# Binder variants against a nitroreductase family oxidoreductase

The target is a nitroreductase family deazaflavin-dependent oxidoreductase from the Terrabacteria group.

Target sequence: MIDLQAMNERVIAEFRANGRHGDGLPTLLLTTTGARTGRRHVTPMLFLADDDRYIVFAANGGAPGHPDWYRNLVSEPSVDVEADGEAFAAHAIEVTGAARDRLFAKQAKAFPRLAEHQSKTTRPFPVIALSRV

Starting binder sequence: LLELIKYLRKKRIKKPAKDLMKILREMAKKYKDGEVSTEEILEFFDEMMDYLKEVFPGDPRVNGVRRAVLRTWLKVQWL

Computed backbone of the complex, before any changes:
Amino acid sequence: MIDLQAMNERVIAEFRANGRHGDGLPTLLLTTTGARTGRRHVTPMLFLADDDRYIVFAANGGAPGHPDWYRNLVSEPSVDVEADGEAFAAHAIEVTGAARDRLFAKQAKAFPRLAEHQSKTTRPFPVIALSRV
Amino acid sequence: LLELIKYLRKKRIKKPAKDLMKILREMAKKYKDGEVSTEEILEFFDEMMDYLKEVFPGDPRVNGVRRAVLRTWLKVQWL
């Protein structure tokens, strides 16, 4: 079967070798603290720019459970971000209500599979704003 | 297209980068059209990366292909 960790490691290495830029995609690396282990976990993902914030979506490929990085940032919202050629500390806040719906719709317009994945599960995908500290 | 990449890797056949890009684009189209599953296209990406590493180690002529595979994987995986 596919080694998702090995592919993530390849993406991380390419991102860092490219000066902390995605290759034509709005990509960031999110570092969270494991809720049970205290270990640091680095996860590549797409983001939506919203003013000075980086918006990420906990879709987990449409799976019924939340991704580990989301559970980690709920436990410890102080995170590190690599994006736009920089590395910086950030604070994670879940966006709710009408603001959440607006951001979700905006990302789904750019990447329609986000809405497709949402349709496969009853779990509303959390929408997270990452703000520089 | 998965079996083609497996064959090329096994036989260490060097396809031109433009041909590899065509193969990637066709696989992505089949995924978009629903002809291949998410599991199938993810396996294809993994096999393509192994092929590029083994047959073209450090070869800049396939850098564009490598980057394209990873870009497409990101779009598929995070969804």
């Amino acid at each position: 079967m596919i080694d998702l960790q090995a592919m993530n490691e390849r993406v991380i290495a390419e991102f860092r070798a490219n000066g902390r830029h995605g290759d034509g995609l709005p990509t960031l690396l999110l570092t969270t603290t494991g809720a049970r282990t205290g270990r640091r976990h680095v996860t590549p993902m797409l983001f939506l720019a919203d003013d000075d914030r980086y918006i990420v979506f906990a879709a987990n490929g449409g799976a019924p459970g939340h991704p580990d990085w989301y559970r980690n940032l709920v436990s410890e919202p102080s995170v590190d971000v690599e994006a736009d050629g920089e590395a910086f500390a950030a604070h994670a806040i879940e966006v709710t209500g009408a603001a959440r719906d607006r951001l979700f719709a905006k990302q789904a317009k750019a990447f329609p599979r986000l809405a497709e994945h949402q349709s496969k599960t009853t779990r509303p995908f959390p929408v997270i704003a990452l703000s520089r500290v | 297209l998965l079996e083609l990449i497996k064959y090329l890797r096994k036989k260490r056949i060097k396809k031109p980068a433009k041909d590899l890009m065509k193969i990637l684009r066709e696989m992505a189209k089949k995924y978009k059209d629903g002809e291949v599953s998410t599991e199938e296209i993810l396996e294809f990406f993994d096999e393509m990366m192994d092929y590029l590493k083994e047959v073209f180690p450090g070869d800049p002529r396939v850098n564009g292909v490598r980057r394209a595979v990873l870009r497409t994987w990101l779009k598929v995986q995070w969804l």

Every structure and outcome here comes from computing and comparing predicted complexes; none is measured.

## Candidate 1: F45K/K75E

The starting binder is our first baseline. Its F45, in helix 3, grazes target M7, and its K75, in helix 4, rests against target L25.

With both replaced, the modelled interaction gets much weaker, and the baseline stays. The binder can no longer be placed reliably, so there are no new contacts to interpret. Putting a charge at a hydrophobic position could disturb the fold, but the charge reversal at 75 may also contribute.

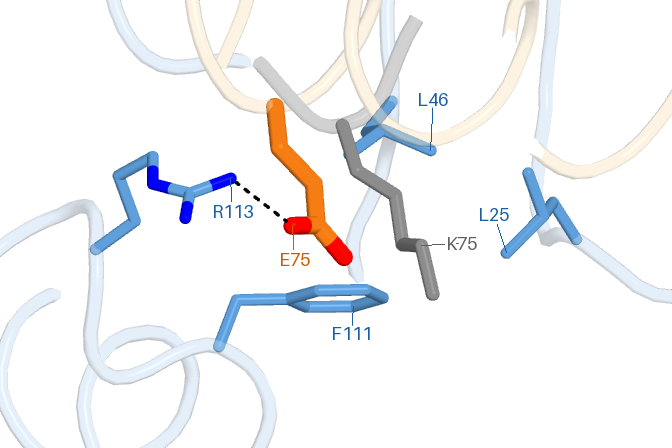
K75E with target L25, L46, F111 and R113; in close-ups, the old side chain is gray, the new one orange and target residues blue. Dashes in these pictures mark polar contacts in a single prediction; the text follows the consensus of the predictions, so the two can differ.

## Candidate 2: W73K/Q77T

In binder helix 4, W73 lies against target M7, N8 and V11, while Q77 has no consistent partner.

The predicted interaction weakens sharply, and the pair is dropped. No dependable binding arrangement emerges. Lysine's charge may suit this largely nonpolar patch poorly, although Q77T cannot be excluded.

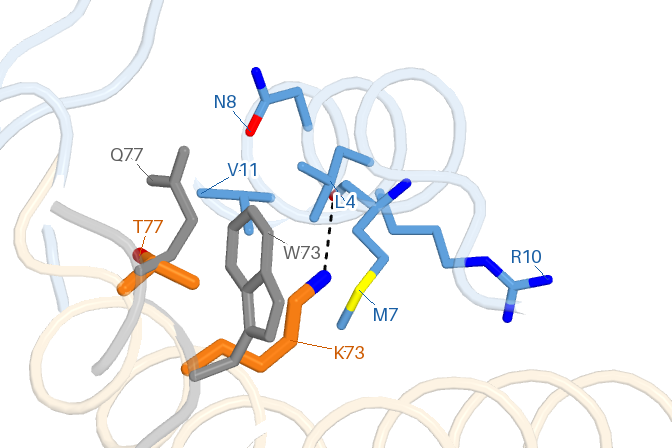
W73K/Q77T with target L4, M7, N8, R10 and V11.

## Candidate 3: Y31W/W73S

Binder Y31, in helix 2, leans on target R113 and hydrogen-bonds to it. Binder W73 covers target M7, N8 and V11.

Modelled strength is essentially unchanged, so the baseline stands. W31 still touches target R113, without the hydrogen bond, and S73 reaches only target M7. Unless the replacements offset each other, a large ring at 73 seems dispensable.

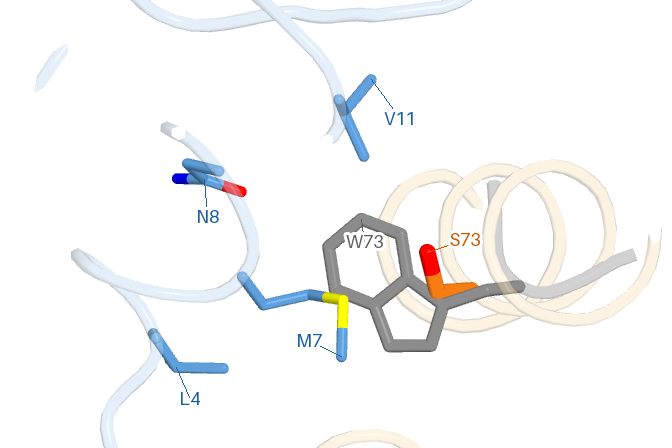
W73S with target L4, M7, N8 and V11.

## Candidate 4: L42Q/D46S

Both positions lie in binder helix 3, where L42 touches target I2 and D46 forms a salt bridge with target R10.

The modelled interaction gets stronger, and both replacements enter the baseline. Q42 reaches target I2 and L4, while S46 gives up the bridge and brushes target I2 and M7. Farther away, binder W78 trades target L46 for T43. A better fit around the target's N-terminus may outweigh the lost bridge, but neither replacement can be credited alone.

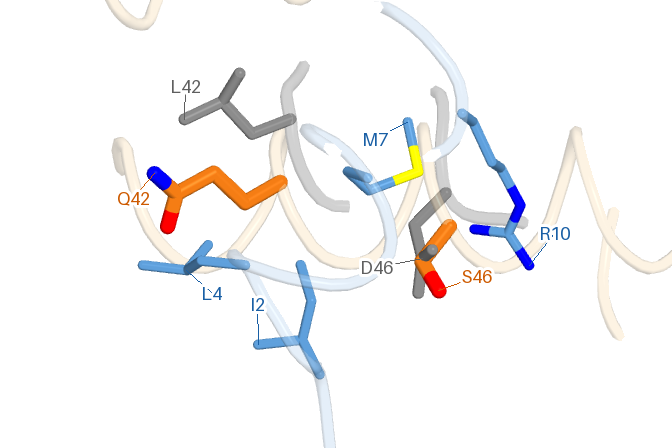
L42Q/D46S with target I2, L4, M7 and R10.

## Candidate 5: R66K/L70G

From binder helix 4, R66 makes a salt bridge with target E14, and L70 nestles against R10, V11 and E14 on a target helix.

The result is a far weaker predicted interaction, and neither replacement is kept. K66 has no lasting contact, and G70 only skims target V11. Glycine removes the packing side chain and tends to destabilize helices, which probably compounds the loss of the bridge.

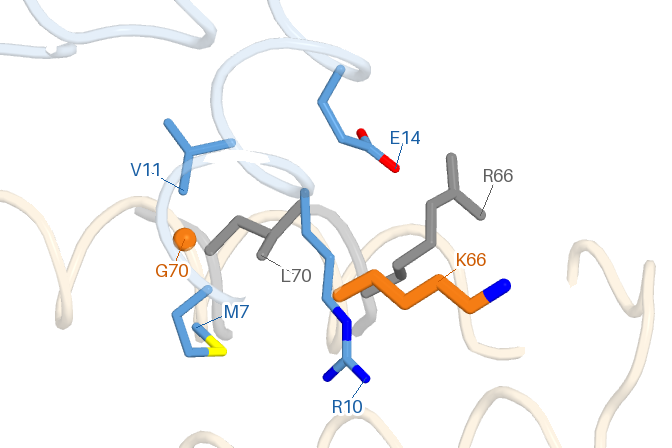
R66K/L70G with target M7, R10, V11 and E14.

## Candidate 6: W78T

At the end of binder helix 4, W78 contacts target T43, P44, M45 and W69, and hydrogen-bonds to the backbone of P44.

This single replacement makes the modelled interaction much stronger and is carried forward. T78 sits against target M45 and L46, and binder K32 now reaches target R113. The smaller side chain probably lets the helix settle more comfortably against the target strand. A residue can touch a broad surface and still fit poorly.

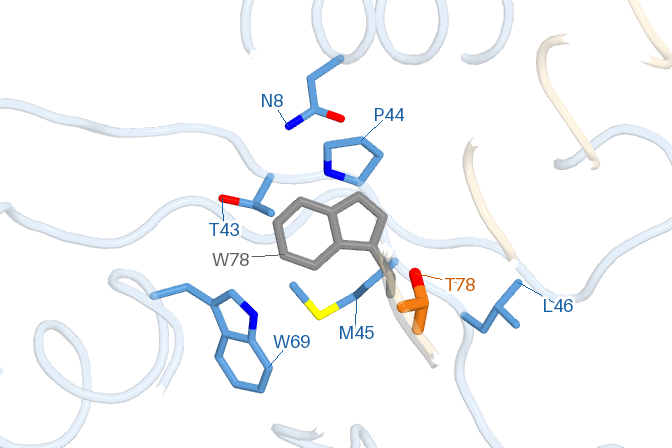
W78T with target T43, P44, M45, L46 and W69.

## Candidate 7: R71S/T78F

Binder R71, in helix 4, pairs with the charge of target D23 and touches target L25. Binder T78 rests on target M45 and L46.

Predicted binding becomes much weaker, so the baseline holds. S71 keeps target L25 but loses the salt bridge. F78 lies on target T43, P44 and M45, much as tryptophan did, which suggests that a bulky ring again hinders the fit. The missing bridge may add to the cost.

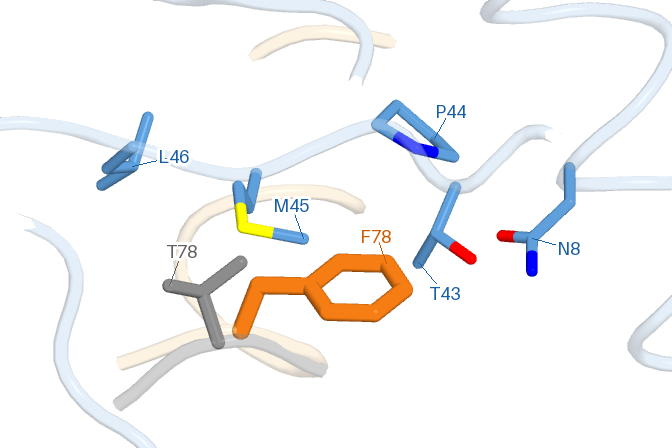
T78F with target T43, P44, M45 and L46.

## Candidate 8: E43M/L74F

Binder E43, in helix 3, touches target I2. Binder L74, in helix 4, fits against the target's strand residues T27, P44, M45 and L46.

A large loss of modelled strength follows, and the pair is discarded. M43 hardly reaches target I2, whereas F74 keeps leucine's partners and adds target V11. Binder W73 gains target I2, but binder K32, Q42 and R67 lose packing against target R113, L4 and D23, respectively. These scattered losses suggest that the ring may shift the whole binder.

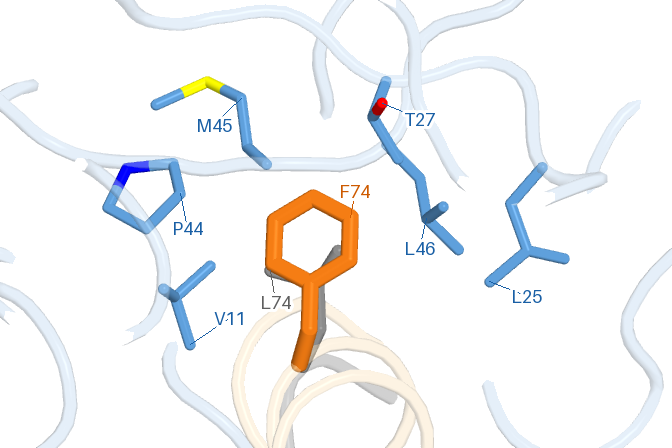
L74F with target V11, T27, P44, M45 and L46.

## Candidate 9: M49W/L70S

Binder M49, in helix 3, lies along target M7 and R10, and binder L70 covers target R10, V11 and E14.

The computed interaction gets weaker, leaving the baseline in place. W49 contacts target R10 and E14, and S70 hydrogen-bonds to that same glutamate. Binder W73 gains target V11, while binder K32 loses target R113. The new hydrogen bond apparently cannot make up for the nonpolar packing that methionine and leucine supplied.

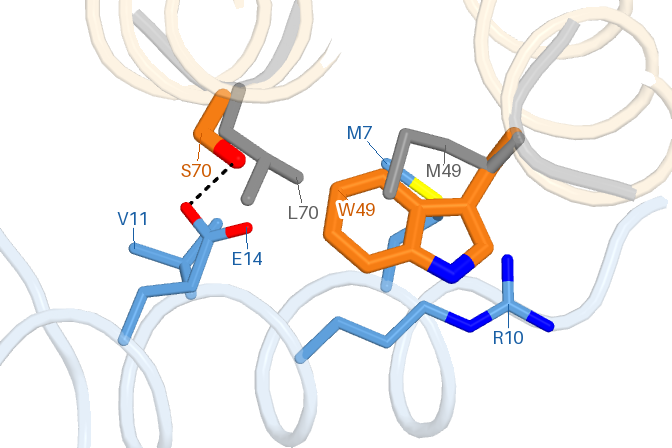
M49W/L70S with target M7, R10, V11 and E14.

## Candidate 10: K32E/K53E

Binder K32, in helix 2, lies against the like-charged target R113. Binder K53, in helix 3, has no regular target contact.

Reversing both charges strengthens the modelled interaction, and this becomes the baseline. E32 forms a salt bridge with target R113 and E53 with target R10, although binder Q42 loses target L4. Charge complementarity is the likely reason, with each replacement's share unresolved.

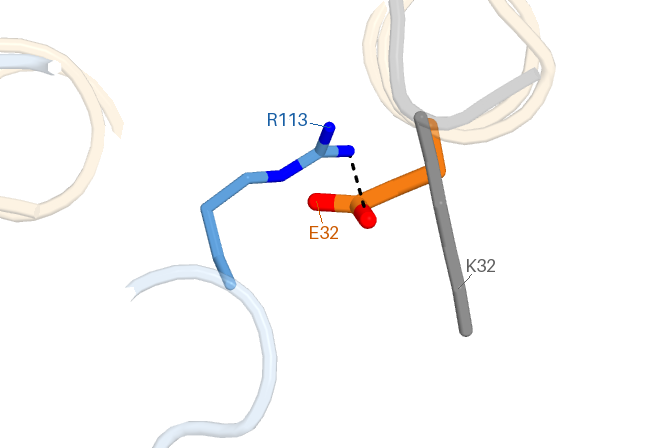
K32E with target R113.

## Candidate 11: E32D/L70F

Binder E32 bridges to target R113, and binder L70 sits on target R10, V11 and E14.

The predicted interaction stays about level, and the baseline is retained. D32 preserves the bridge, and F70 keeps leucine's partners. Binder Q42 regains target L4, while binder L74 exchanges target M45 and L46 for V11. Conserving an acid at 32 and a substantial hydrophobic group at 70 seems sufficient.

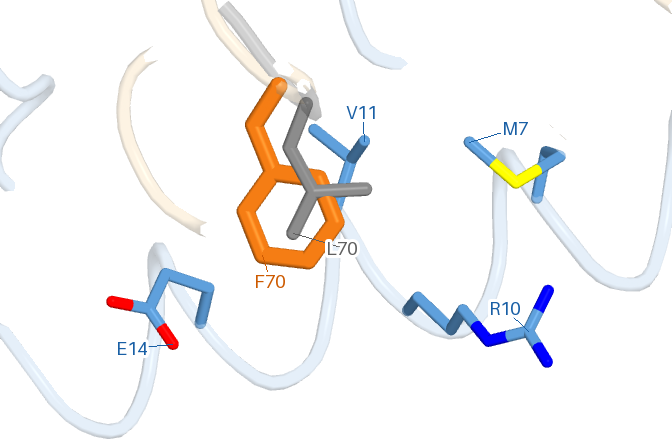
L70F with target M7, R10, V11 and E14.

## Candidate 12: E32K/M49L

In the baseline, E32 pairs with target R113, and M49 touches target M7 and R10.

Here the modelled interaction is far weaker, and both replacements are set aside. K32 only grazes target R113, while L49 retains methionine's partners. Binder W73 loses a hydrogen bond to target N8, and binder L74 loses target M45. Restoring a positive charge beside arginine is a likely cost, and leucine's branched shape may be another.

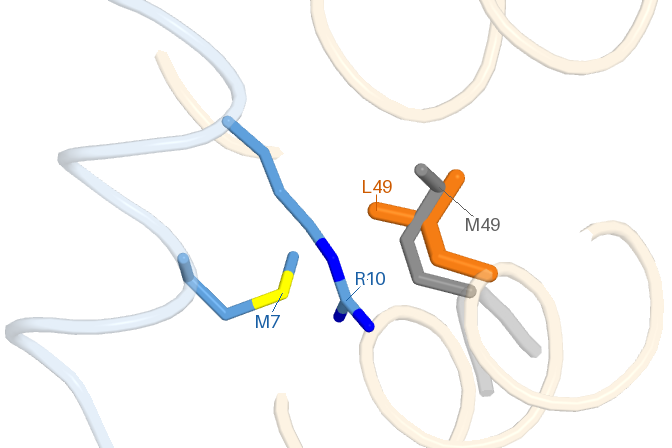
M49L with target M7 and R10.

## Candidate 13: E43D/T78E

Binder E43 contacts target I2, and binder T78 contacts target M45.

Predicted strength falls, so nothing is carried forward. D43 keeps target I2, and E78 touches target M45 and L46. Binder R71 and K75 gain target G24 and F111, respectively, but binder W73 loses its hydrogen bond to target N8. A carboxylate beside nonpolar side chains is plausibly unfavorable, though E43D may share responsibility.

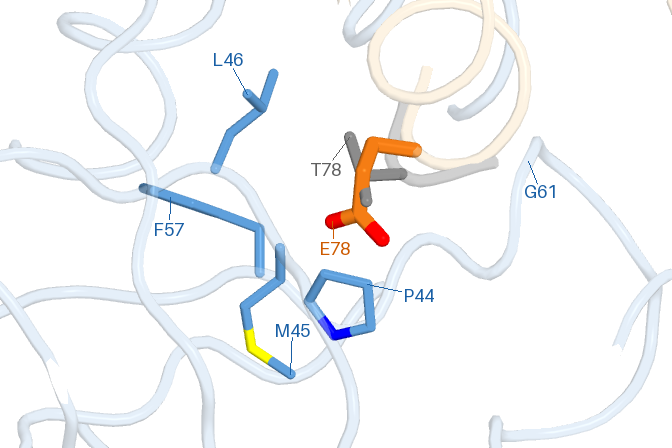
T78E with target P44, M45, L46, F57 and G61.

## Candidate 14: E32L/L74Y

Binder E32 supplies the bridge to target R113, while binder L74 meets target T27, P44, M45 and L46.

The pair greatly weakens the modelled interaction and is dropped. L32 has no stable partner, and Y74 lies on target V11, T27 and P44, away from M45 and L46. Both the lost bridge and an oversized ring at 74 could matter, the latter echoing candidate 8.

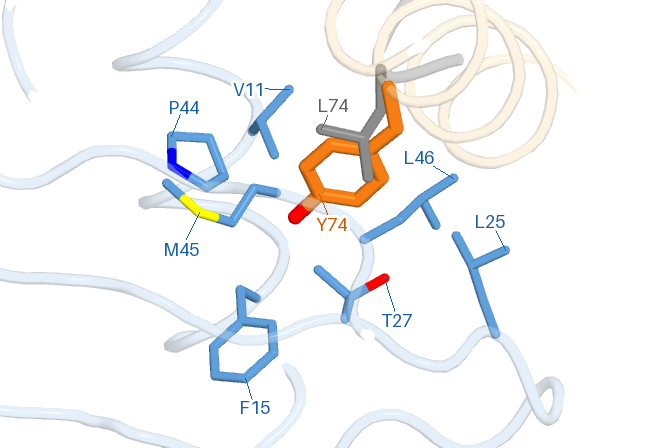
L74Y with target V11, T27, P44, M45 and L46.

## Candidate 15: L74V/K75I

Binder L74 rests on target T27, P44, M45 and L46, and its neighbor K75 on target L25.

There is no appreciable change in predicted strength, and the baseline remains. V74 touches target V11, M45 and L46, and I75 keeps target L25. Binder T78 leaves target M45 and hydrogen-bonds to the backbone of target L46. Position 74 appears to accept a smaller aliphatic residue, and 75 may not need a positive charge.

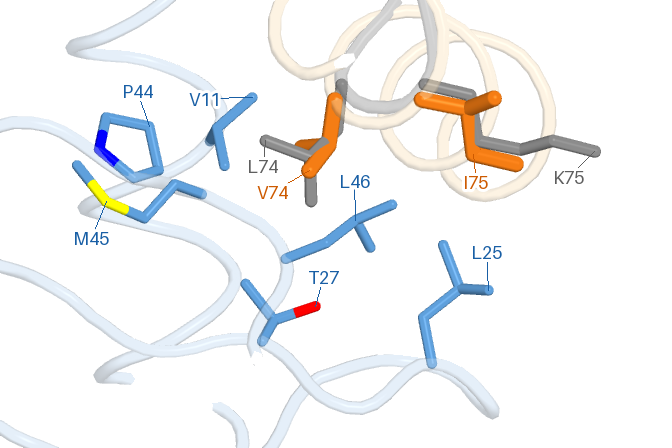
L74V/K75I with target V11, L25, T27, P44, M45 and L46.

## Candidate 16: M49A/R67K

Binder M49 lies against target M7 and R10. Binder R67, in helix 4, forms a salt bridge with target D23.

The modelled interaction comes out weaker, and the pair is not adopted. A49 keeps the same partners, while K67 touches target E14 and D23 without a bridge. Binder Q42 loses target I2, and binder W73 its hydrogen bond to target N8. Alanine probably fills the space less well, though the lost bridge could also count.

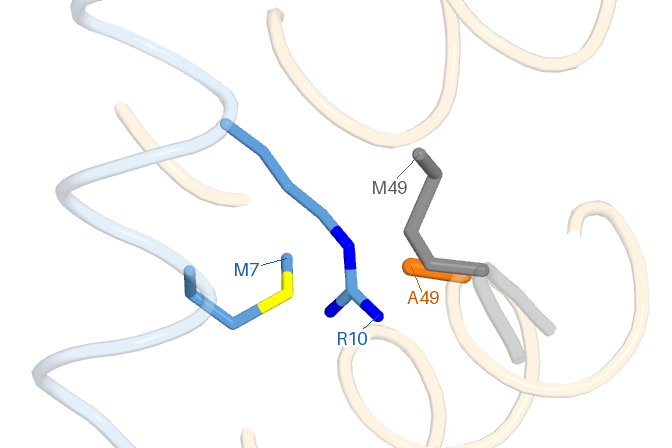
M49A with target M7 and R10.

## Candidate 17: R67K/R71K

Both binder arginines form salt bridges with target D23, and R71 also touches target L25.

Computed strength is much the same, and the baseline is kept. K67 rests on target E14, while K71 hydrogen-bonds to the backbone of target D23 and retains L25. These bridges therefore seem dispensable, which points toward M49A as the main cost in candidate 16.

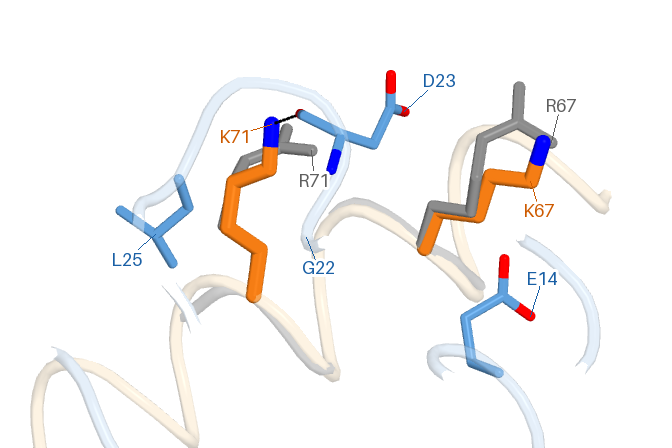
R67K/R71K with target E14, G22, D23 and L25.

## The final design

The best design is candidate 10, which carries K32E/L42Q/D46S/K53E/W78T. Its modelled interaction is much stronger than that of the starting binder, and its interface is predicted with confidence.

Final binder sequence: LLELIKYLRKKRIKKPAKDLMKILREMAKKYEDGEVSTEEIQEFFSEMMDYLEEVFPGDPRVNGVRRAVLRTWLKVQTL

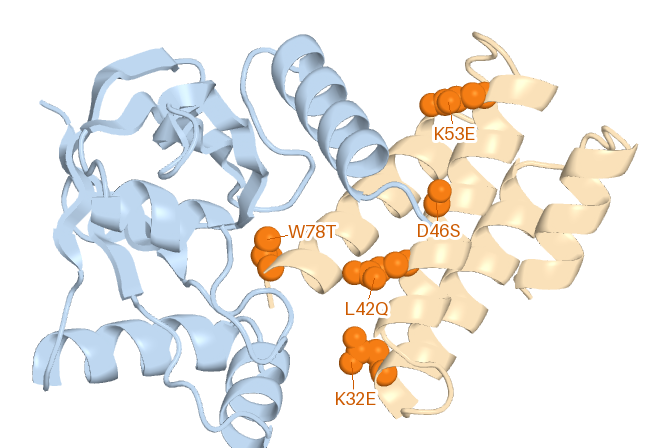
The whole final complex, with the target pale blue, the binder pale orange and side chains that differ from the start as orange spheres.

## What this target wants from a binder

The predictions favor carefully sized side chains along binder helix 4. The clearest case is position 78, where threonine far outperforms tryptophan against the target strand. The other preferences are inferred from paired replacements. Position 74 suits leucine or valine against target M45 and L46, while position 70 suits leucine or phenylalanine against target R10, V11 and E14.

On the other helices, the predictions favor an acid at binder position 32, facing target R113, together with glutamate at 53, facing target R10. They also favor methionine at 49, against target M7 and R10, and the binder's Q42/S46 combination near the target's N-terminus. Binder positions 67 and 71 accept arginine or lysine.

The predictions argue against aromatic rings at binder positions 74 and 78, glycine or serine at 70, and removing the acid at 32. They also suggest caution with new charges beside nonpolar target residues, as in F45K, W73K, K75E and T78E.